The target is an Immunity protein 35 domain-containing protein from Kribbella.

Target sequence: MRLTDARAAAATFLESIEPPGEPLRLATDDEHVADVGWAWVFAWSTAQWFDTGEGHPPLGGGPIVVVKSTRDTWMLGSATPYEEQLKVYAAERGLEHTDPGAEAATELAAWLTAQGPVTVTPADLATWRRRDVGDWWLFEMPGITDTMFLVGEAVVYEFHPSRMSVDEALAAAGGTG

Starting binder: MKKIKVEYASKWAPNFEIIVYVYLDNGTLITIFIYKDGKELKYIVFIYDEDGEELYEEEEITEEEFKELIRQ

Predicted structure:
């Protein structure tokens, strides 16, 4: 599950718990969104607080968790430190070894295998540098290869950074729709 | 004897600066959410039993009550 889809799920969940007359809003900055490997975690507050700096949530609610594999969505409670709740959930389900961008690595491995001539597994990509760039994961092919990949939902966009910047690649990949 | 844990909360809950967890010997947990209201610090308390069930509705407490709760 990609960030855009997870944010939509979190926003839908947040709307479902919104008190009458008290709009709630996800925080949108990078400091308040976390990729913990197996899930996205979103901070939130009242619209009033974002607009004015005043008030607090009606409940001592925690961040919203969206599980990448199941789309399960819930708000962490205040009865336990949030990091402990995340660790317990992951341990109970065998999720603690899920790497950030694992779904994107699986998609890239399948795409590379389809290009041939060799089979590529997600494990073969374990050393590839990668970072989250919004709706895409950016992968850098190791070595002096001048090759990078944007990996979206069921889409791989290959580009060469000597010829095209990451920002230009994002615009081109987004246009392929 | 109390065990105290502190979590810097702004990452997880933007309104709140700090969450303080006070673990009592009897299994009761007191969580104290600290937020800024203008220039003042405010303190909201939740109290949970050993099974994680909330014992009381959340309550705002005074700074003096907060200091007493965290005294070891």
């Amino acid at each position: 599950m990609r960030l855009t889809d997870a944010r939509a799920a979190a926003a839908t969940f947040l709307e479902s718990i919104e008190p009458p007359g008290e709009p709630l809003r996800l925080a949108t900055d990078d400091e308040h969104v976390a990729d913990v490997g197996w899930a996205w975690v979103f901070a939130w507050s009242t619209a009033q607080w974002f607009d004015t700096g005043e008030g607090h949530p009606p409940l001592g609610g925690g961040p919203i968790v969206v599980v990448k594999s199941t789309r399960d969505t819930w708000m962490l409670g205040s009865a336990t430190p949030y990091e402990e709740q995340l660790k317990v959930y992951a341990a109970e389900r065998g999720l603690e070894h899920t790497d950030p961008g694992a779904e994107a690595a699986t998609e890239l491995a399948a795409w590379l295998t389809a290009q041939g001539p060799v089979t590529v597994t997600p494990a073969d990509l374990a050393t590839w540098r990668r970072r989250d760039v919004g709706d895409w994961w950016l992968f850098e092919m190791p070595g002096i290869t001048d090759t990078m990949f944007l990996v979206g939902e069921a889409v791989v966009y290959e580009f060469h950074p000597s010829r095209m910047s990451v920002d230009e690649a994002l615009a081109a990949a987004g246009g392929t729709g | 004897m109390k065990k105290i844990k502190v979590e810097y909360a702004s990452k997880w809950a933007p309104n709140f600066e700090i969450i303080v967890y006070v673990y009592l010997d009897n299994g009761t947990l007191i969580t104290i959410f600290i937020y800024k209201d203008g220039k003042e610090l405010k303190y909201i308390v939740f109290i949970y039993d050993e099974d994680g069930e909330e014992l009381y509705e959340e309550e705002e407490i005074t700074e003096e009550e907060f200091k007493e709760l965290i005294r070891q």

All structures and binding outcomes here are computational predictions, and none has been measured.

The first design changes the binder's Phe46, a strand residue resting on target Gly60, to Tyr. This is predicted to be neutral, so the starting binder remains the parent. Tyr46 adds packing and a backbone hydrogen bond at target Leu59, without evident benefit.

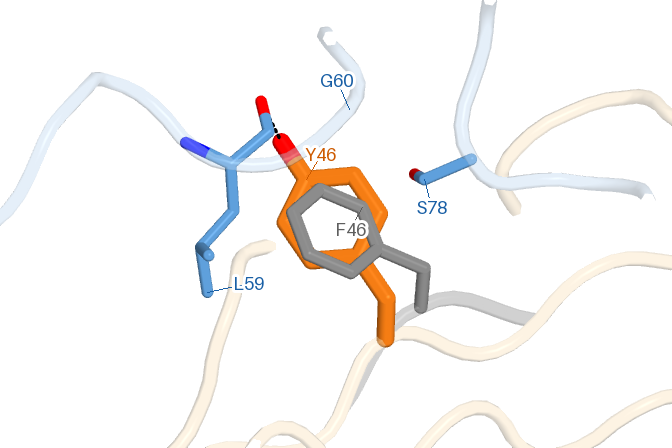
Phe46 to Tyr near target Leu59, Gly60 and Ser78, with the old side chain gray, the new one orange and target residues blue. Only one of the repeated predictions is pictured each time, with dashes for its possible hydrogen bonds; the text counts only contacts that most of the models share.

Three strand changes come together: Tyr21 to Leu, Phe33 to Lys and Tyr48 to Asn. On the target, Tyr21 touches Thr80 and Pro81, Phe33 touches Gly60 and Ser78, and Tyr48 touches Ser78 and Ala79. The design underperforms in silico and is dropped. It cannot be placed reliably, perhaps because the binder's sheet loses so much aromatic surface.

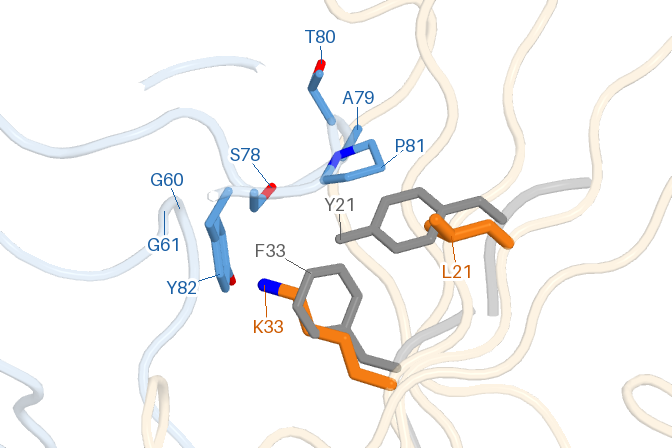
Phe33 to Lys and Tyr21 to Leu, with target Gly60 and Ser78 through Tyr82.

Phe46 to Tyr returns with Trp12 to Tyr, at a loop position contacting target Val41, Pro63, Tyr82 and Glu83. The pair is expected to enhance affinity and becomes the parent. Tyr12 keeps those contacts, reaches Leu86 and hydrogen-bonds to Glu83, which also gains a salt bridge from binder Lys11. Since Tyr46 alone made no difference, Tyr12 probably accounts for the gain.

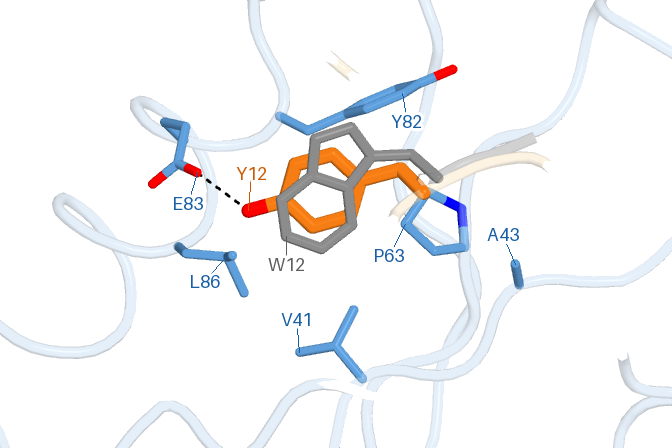
Trp12 to Tyr among target Val41, Pro63, Tyr82, Glu83 and Leu86.

Changing Tyr12 to Arg replaces the ring in that pocket with a flexible, charged chain. This is expected to hurt, and Tyr12 stays. The arginine shifts toward target Trp44, Pro58 and Gly61, bonding to their backbones but leaving Val41, Glu83 and Leu86, while binder Lys11 loses its salt bridge. The new bonds apparently cannot replace a well-seated ring.

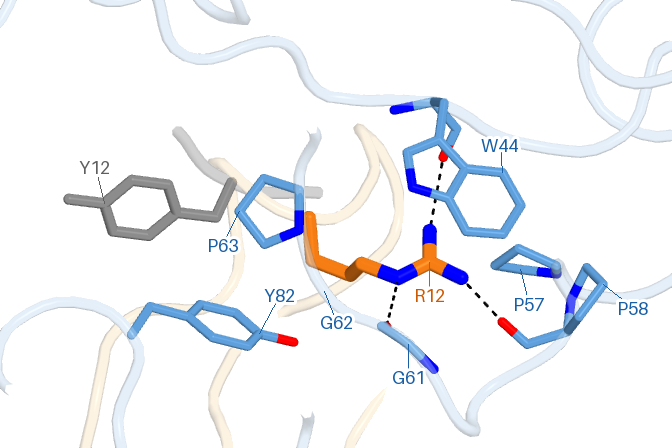
Tyr12 to Arg, with target Trp44, Pro58, Gly61, Pro63 and Tyr82.

Another design combines Glu7 to Lys, Ala13 to Tyr, Pro14 to Leu and Ile44 to Val. On the target, Glu7 bonds to the backbone of Tyr82 and Glu83, Ala13 grazes His32 and Ala43, Pro14 sits against Ala43, Trp44, Trp49 and Phe50, and Ile44 touches Leu59. It is far less likely to bind, by the model, and is discarded. With no dependable structure, the cause remains open.

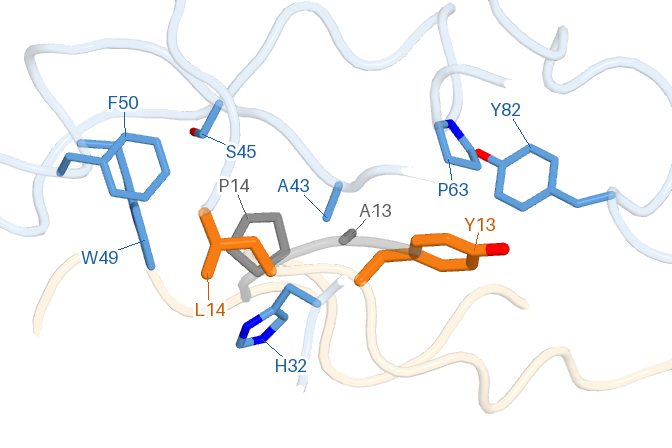
Pro14 to Leu and Ala13 to Tyr near target His32, Ala43, Trp49 and Phe50.

Tyr48 to Phe removes a hydroxyl from a strand residue that hydrogen-bonds to target Ser78 and lies against Ser78 and Ala79. The change is predicted to be beneficial and is carried forward. Phe48 keeps the packing without the bond, suggesting that the hydroxyl did not repay the cost of shedding its water.

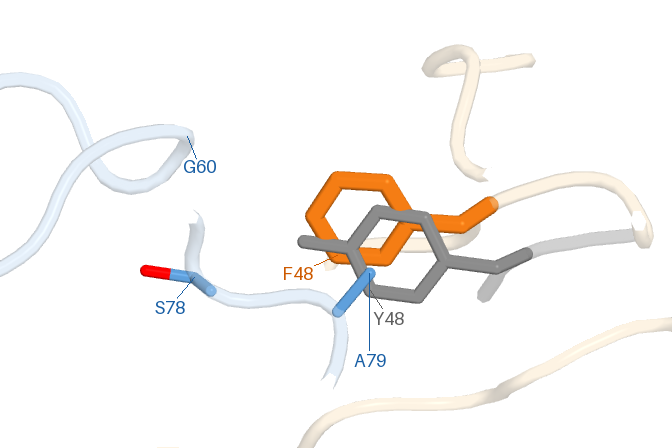
Tyr48 to Phe beside target Ser78 and Ala79.

Phe48 to Tyr, at that same patch, is then combined with Lys5 to Arg and Glu58 to Pro. Lys5 forms a salt bridge with target Glu84, and Glu58 hydrogen-bonds to target His56. The design is expected to reduce affinity sharply, so the parent stands. Arg5 keeps the bridge, but Pro58 loses contact and Tyr48 does not recover its bond to Ser78. Both may contribute.

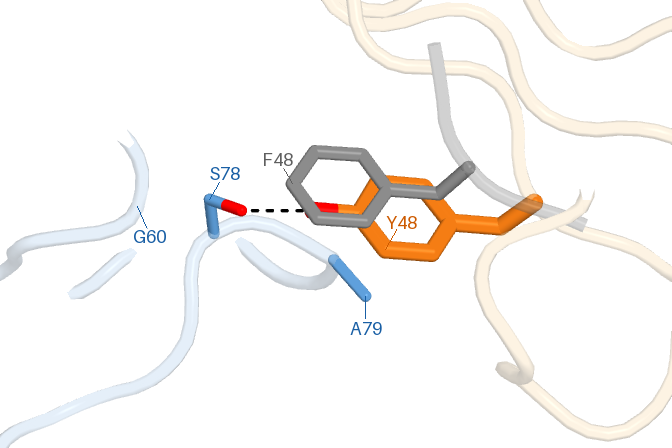
Phe48 to Tyr, with target Gly60, Ser78 and Ala79.

Next come Ala13 to Phe, Ile19 to Val, Leu29 to Ile and Ile70 to Leu. Ala13 only brushes target Ala43, Ile19 touches target Tyr82, Leu29 touches target Ala79, and the helix residue Ile70 has no lasting contact. The combination outperforms in silico and becomes the parent. Phe13 spans target Leu59, Gly62 and Tyr82, Val19 lets go, Ile29 keeps Ala79, and Leu70 stays clear. Filling space at position 13 is a plausible explanation, though it is not isolated.

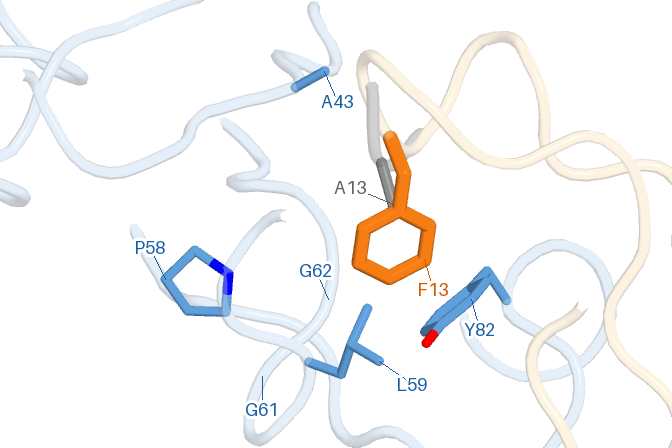
Ala13 to Phe among target Ala43, Leu59, Gly62 and Tyr82.

Glu7 to Gln is tried with Phe16 to Trp and Ile44 to Leu. Glu7 holds the target backbone despite the nearby negative charge of Glu83, while Phe16 and Ile44 both touch target His56 and Leu59. The set is predicted to be strongly deleterious and is not kept. Gln7 retains the backbone bond to Tyr82 but not to Glu83, and binder positions 13, 16 and 44 all leave Leu59. These losses may outweigh any relief of charge repulsion.

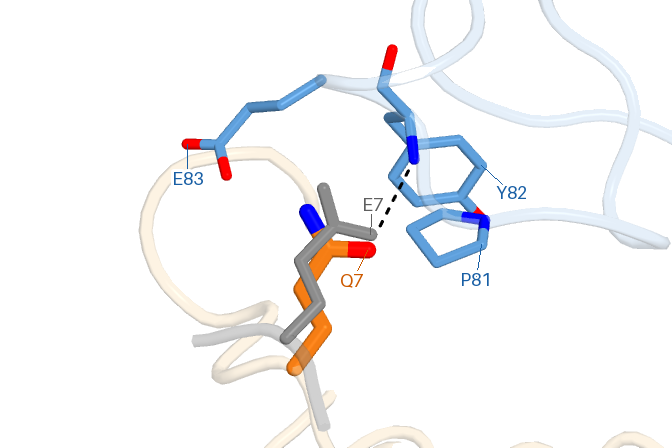
Glu7 to Gln beside target Pro81, Tyr82 and Glu83.

Phe13 to Met and Glu58 to Asp alter the ring on target Leu59, Gly62 and Tyr82 and the acid bonded to target His56. The pair is expected to hurt and is set aside. Met13 trades Leu59 for Trp44 and Pro63, and Asp58 loses the hydrogen bond, perhaps because it is too short. Either could matter.

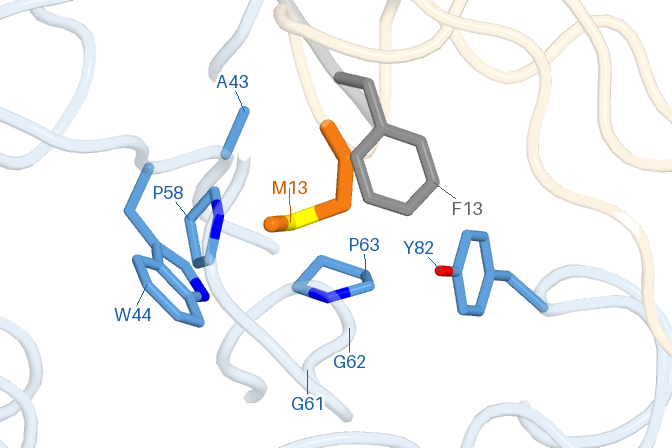
Phe13 to Met, with target Trp44, Gly62, Pro63 and Tyr82.

One design joins Glu7 to Lys, Tyr12 to Trp, Pro14 to Leu and Tyr46 to Leu. The old residues contact, respectively, the target's Tyr82 backbone, Val41 pocket, Trp49 patch, and Leu59 and Gly60. It underperforms badly in silico and is dropped. Lys7 forms a salt bridge with Glu83, but its backbone bonds and binder Lys11's bridge disappear. Trp12 leaves Glu83, Leu14 leaves Trp44 and Pro57, and Leu46 leaves Gly60, so the damage may be shared.

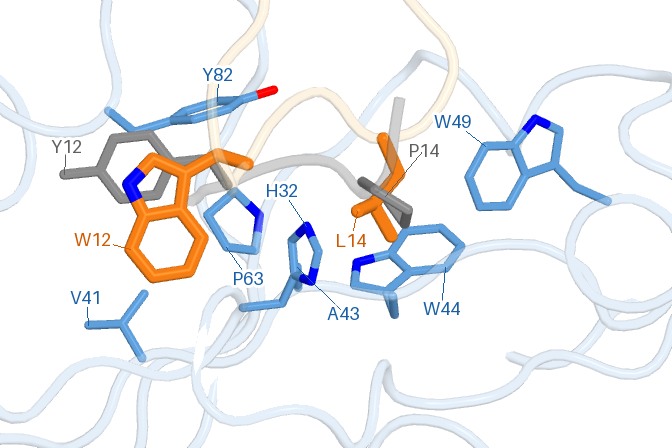
Tyr12 to Trp and Pro14 to Leu among target Val41, Ala43, Trp49, Pro63 and Tyr82.

Phe13 to Glu, Ile29 to Asp and Phe33 to Ala replace hydrophobic side chains, with both phenylalanines touching target Leu59 and Ile29 touching target Ala79. This design is much less likely to bind, by the model, and the parent stays. No trustworthy arrangement emerges. Putting acids against nonpolar surface while removing a ring is probably costly.

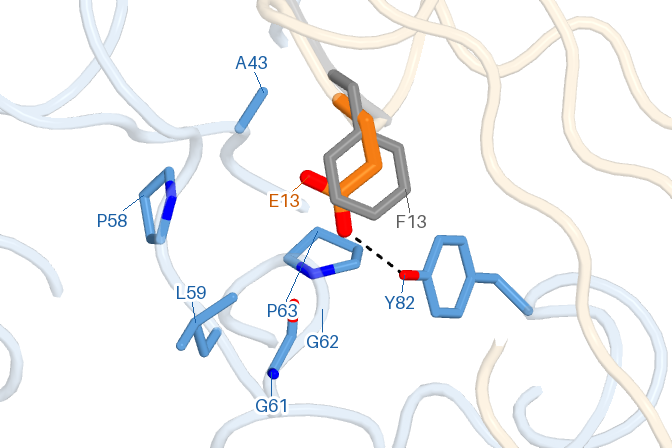
Phe13 to Glu near target Leu59, Gly62 and Tyr82.

Glu17 to Leu and Leu55 to Ile change loop residues with no stable target contact, while Tyr35 to Met changes a strand residue lying on target Gly55 and His56. Together they are expected to help, giving a new parent. Leu17 and Met35 both reach target Leu59, Met35 keeps His56, and Ile55 stays clear. Hydrophobic cover around Leu59 may explain the gain, even though binder Phe16 withdraws from it.

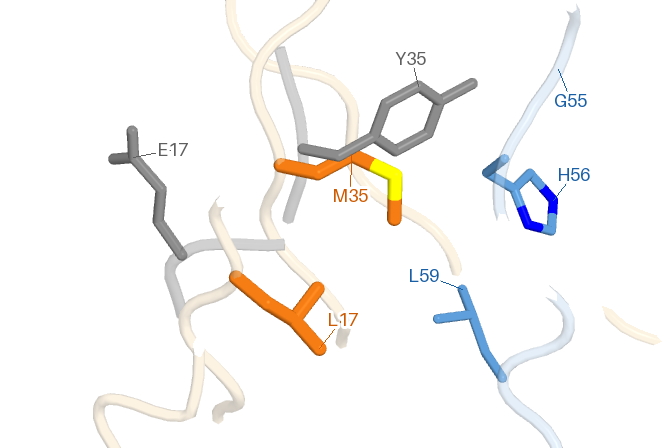
Tyr35 to Met and Glu17 to Leu, with target Gly55, His56 and Leu59.

Glu7 to Lys appears again, with Ser10 to Gln, Tyr21 to Phe and Ile44 to Val. On the target, Glu7 holds the Tyr82 and Glu83 backbone, Ser10 has no regular partner, Tyr21 covers Ala79 through Pro81, and Ile44 touches His56 and Leu59. A large drop in affinity is expected, and the parent is retained. Phe21 keeps its contacts and Gln10 gains a backbone bond to His32. The likelier causes are that Lys7 loses its backbone bonds, Val44 misses Leu59 and binder Lys11 loses its salt bridge.

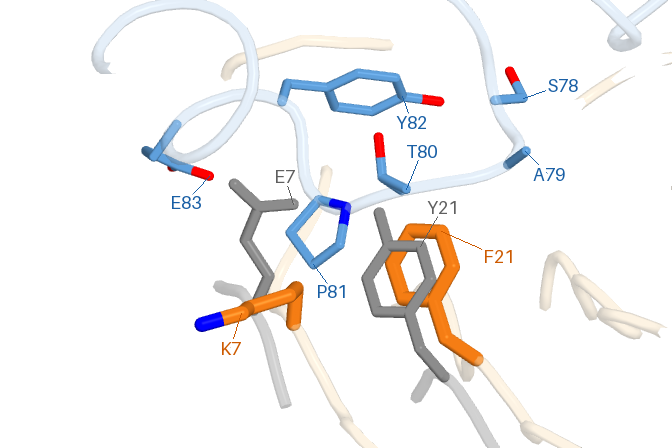
Tyr21 to Phe and Glu7 to Lys along target Ser78 through Glu83.

Ser10 to Val, at a position still without steady contact, is paired with Phe13 to Met, at the ring on target Leu59, Gly62 and Tyr82. The pair is predicted to be highly deleterious and is dropped. Val10 finds no partner, Met13 moves off Leu59 and Tyr82 toward Ala43 and Trp44, and binder Lys5 loses its bridge to target Glu84. Both Met13 designs give up that residue's contact with Leu59, hinting that the ring fits better.

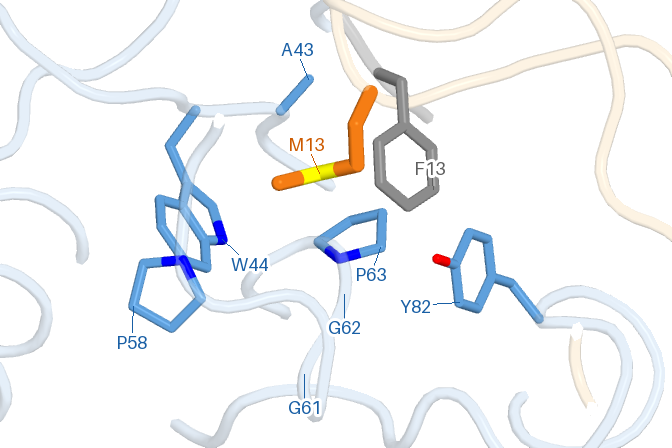
Phe13 to Met, with target Ala43, Trp44, Gly62, Pro63 and Tyr82.

The best design is the parent that introduced Leu17, Met35 and Ile55. It is far more likely to bind than the starting binder, by the model, and its interface is predicted with confidence.

Final binder: MKKIKVEYASKYFPNFLIVVYVYLDNGTIITIFIMKDGKELKYIVYIFDEDGEEIYEEEEITEEEFKELLRQ

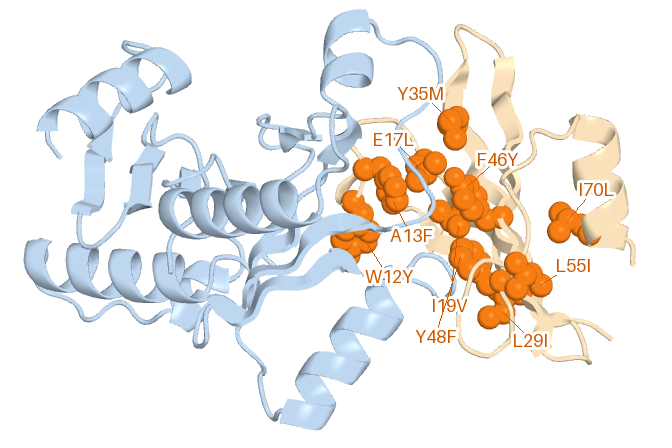
The final complex, with the target pale blue, the binder pale orange and side chains that differ from the start as orange spheres.

The predictions favor a largely hydrophobic binder face with polar anchors at its edges. In the binder's loop, they favor Tyr12 between target Val41, Pro63 and Glu83, Phe13 bridging target Leu59 and Tyr82, and Pro14 against target Trp44, Trp49 and Phe50. Target Leu59 is best surrounded by nonpolar or aromatic side chains, here also binder Leu17, Phe33, Met35, Ile44 and Tyr46. Binder Tyr21, Ile29 and Phe48 cover target Ser78 through Pro81, with Phe preferred over Tyr at 48.

The polar contacts to preserve run from binder Lys5 to target Glu84, Lys11 to Glu83, Glu58 to His56, and Glu7 to the Tyr82 and Glu83 backbone. Every design replacing Glu7 fares far worse in silico, though always alongside other changes. The predictions also argue against Arg at binder position 12 and, less directly, against Met at 13, Leu at 14, or charged residues in place of the hydrophobic contacts.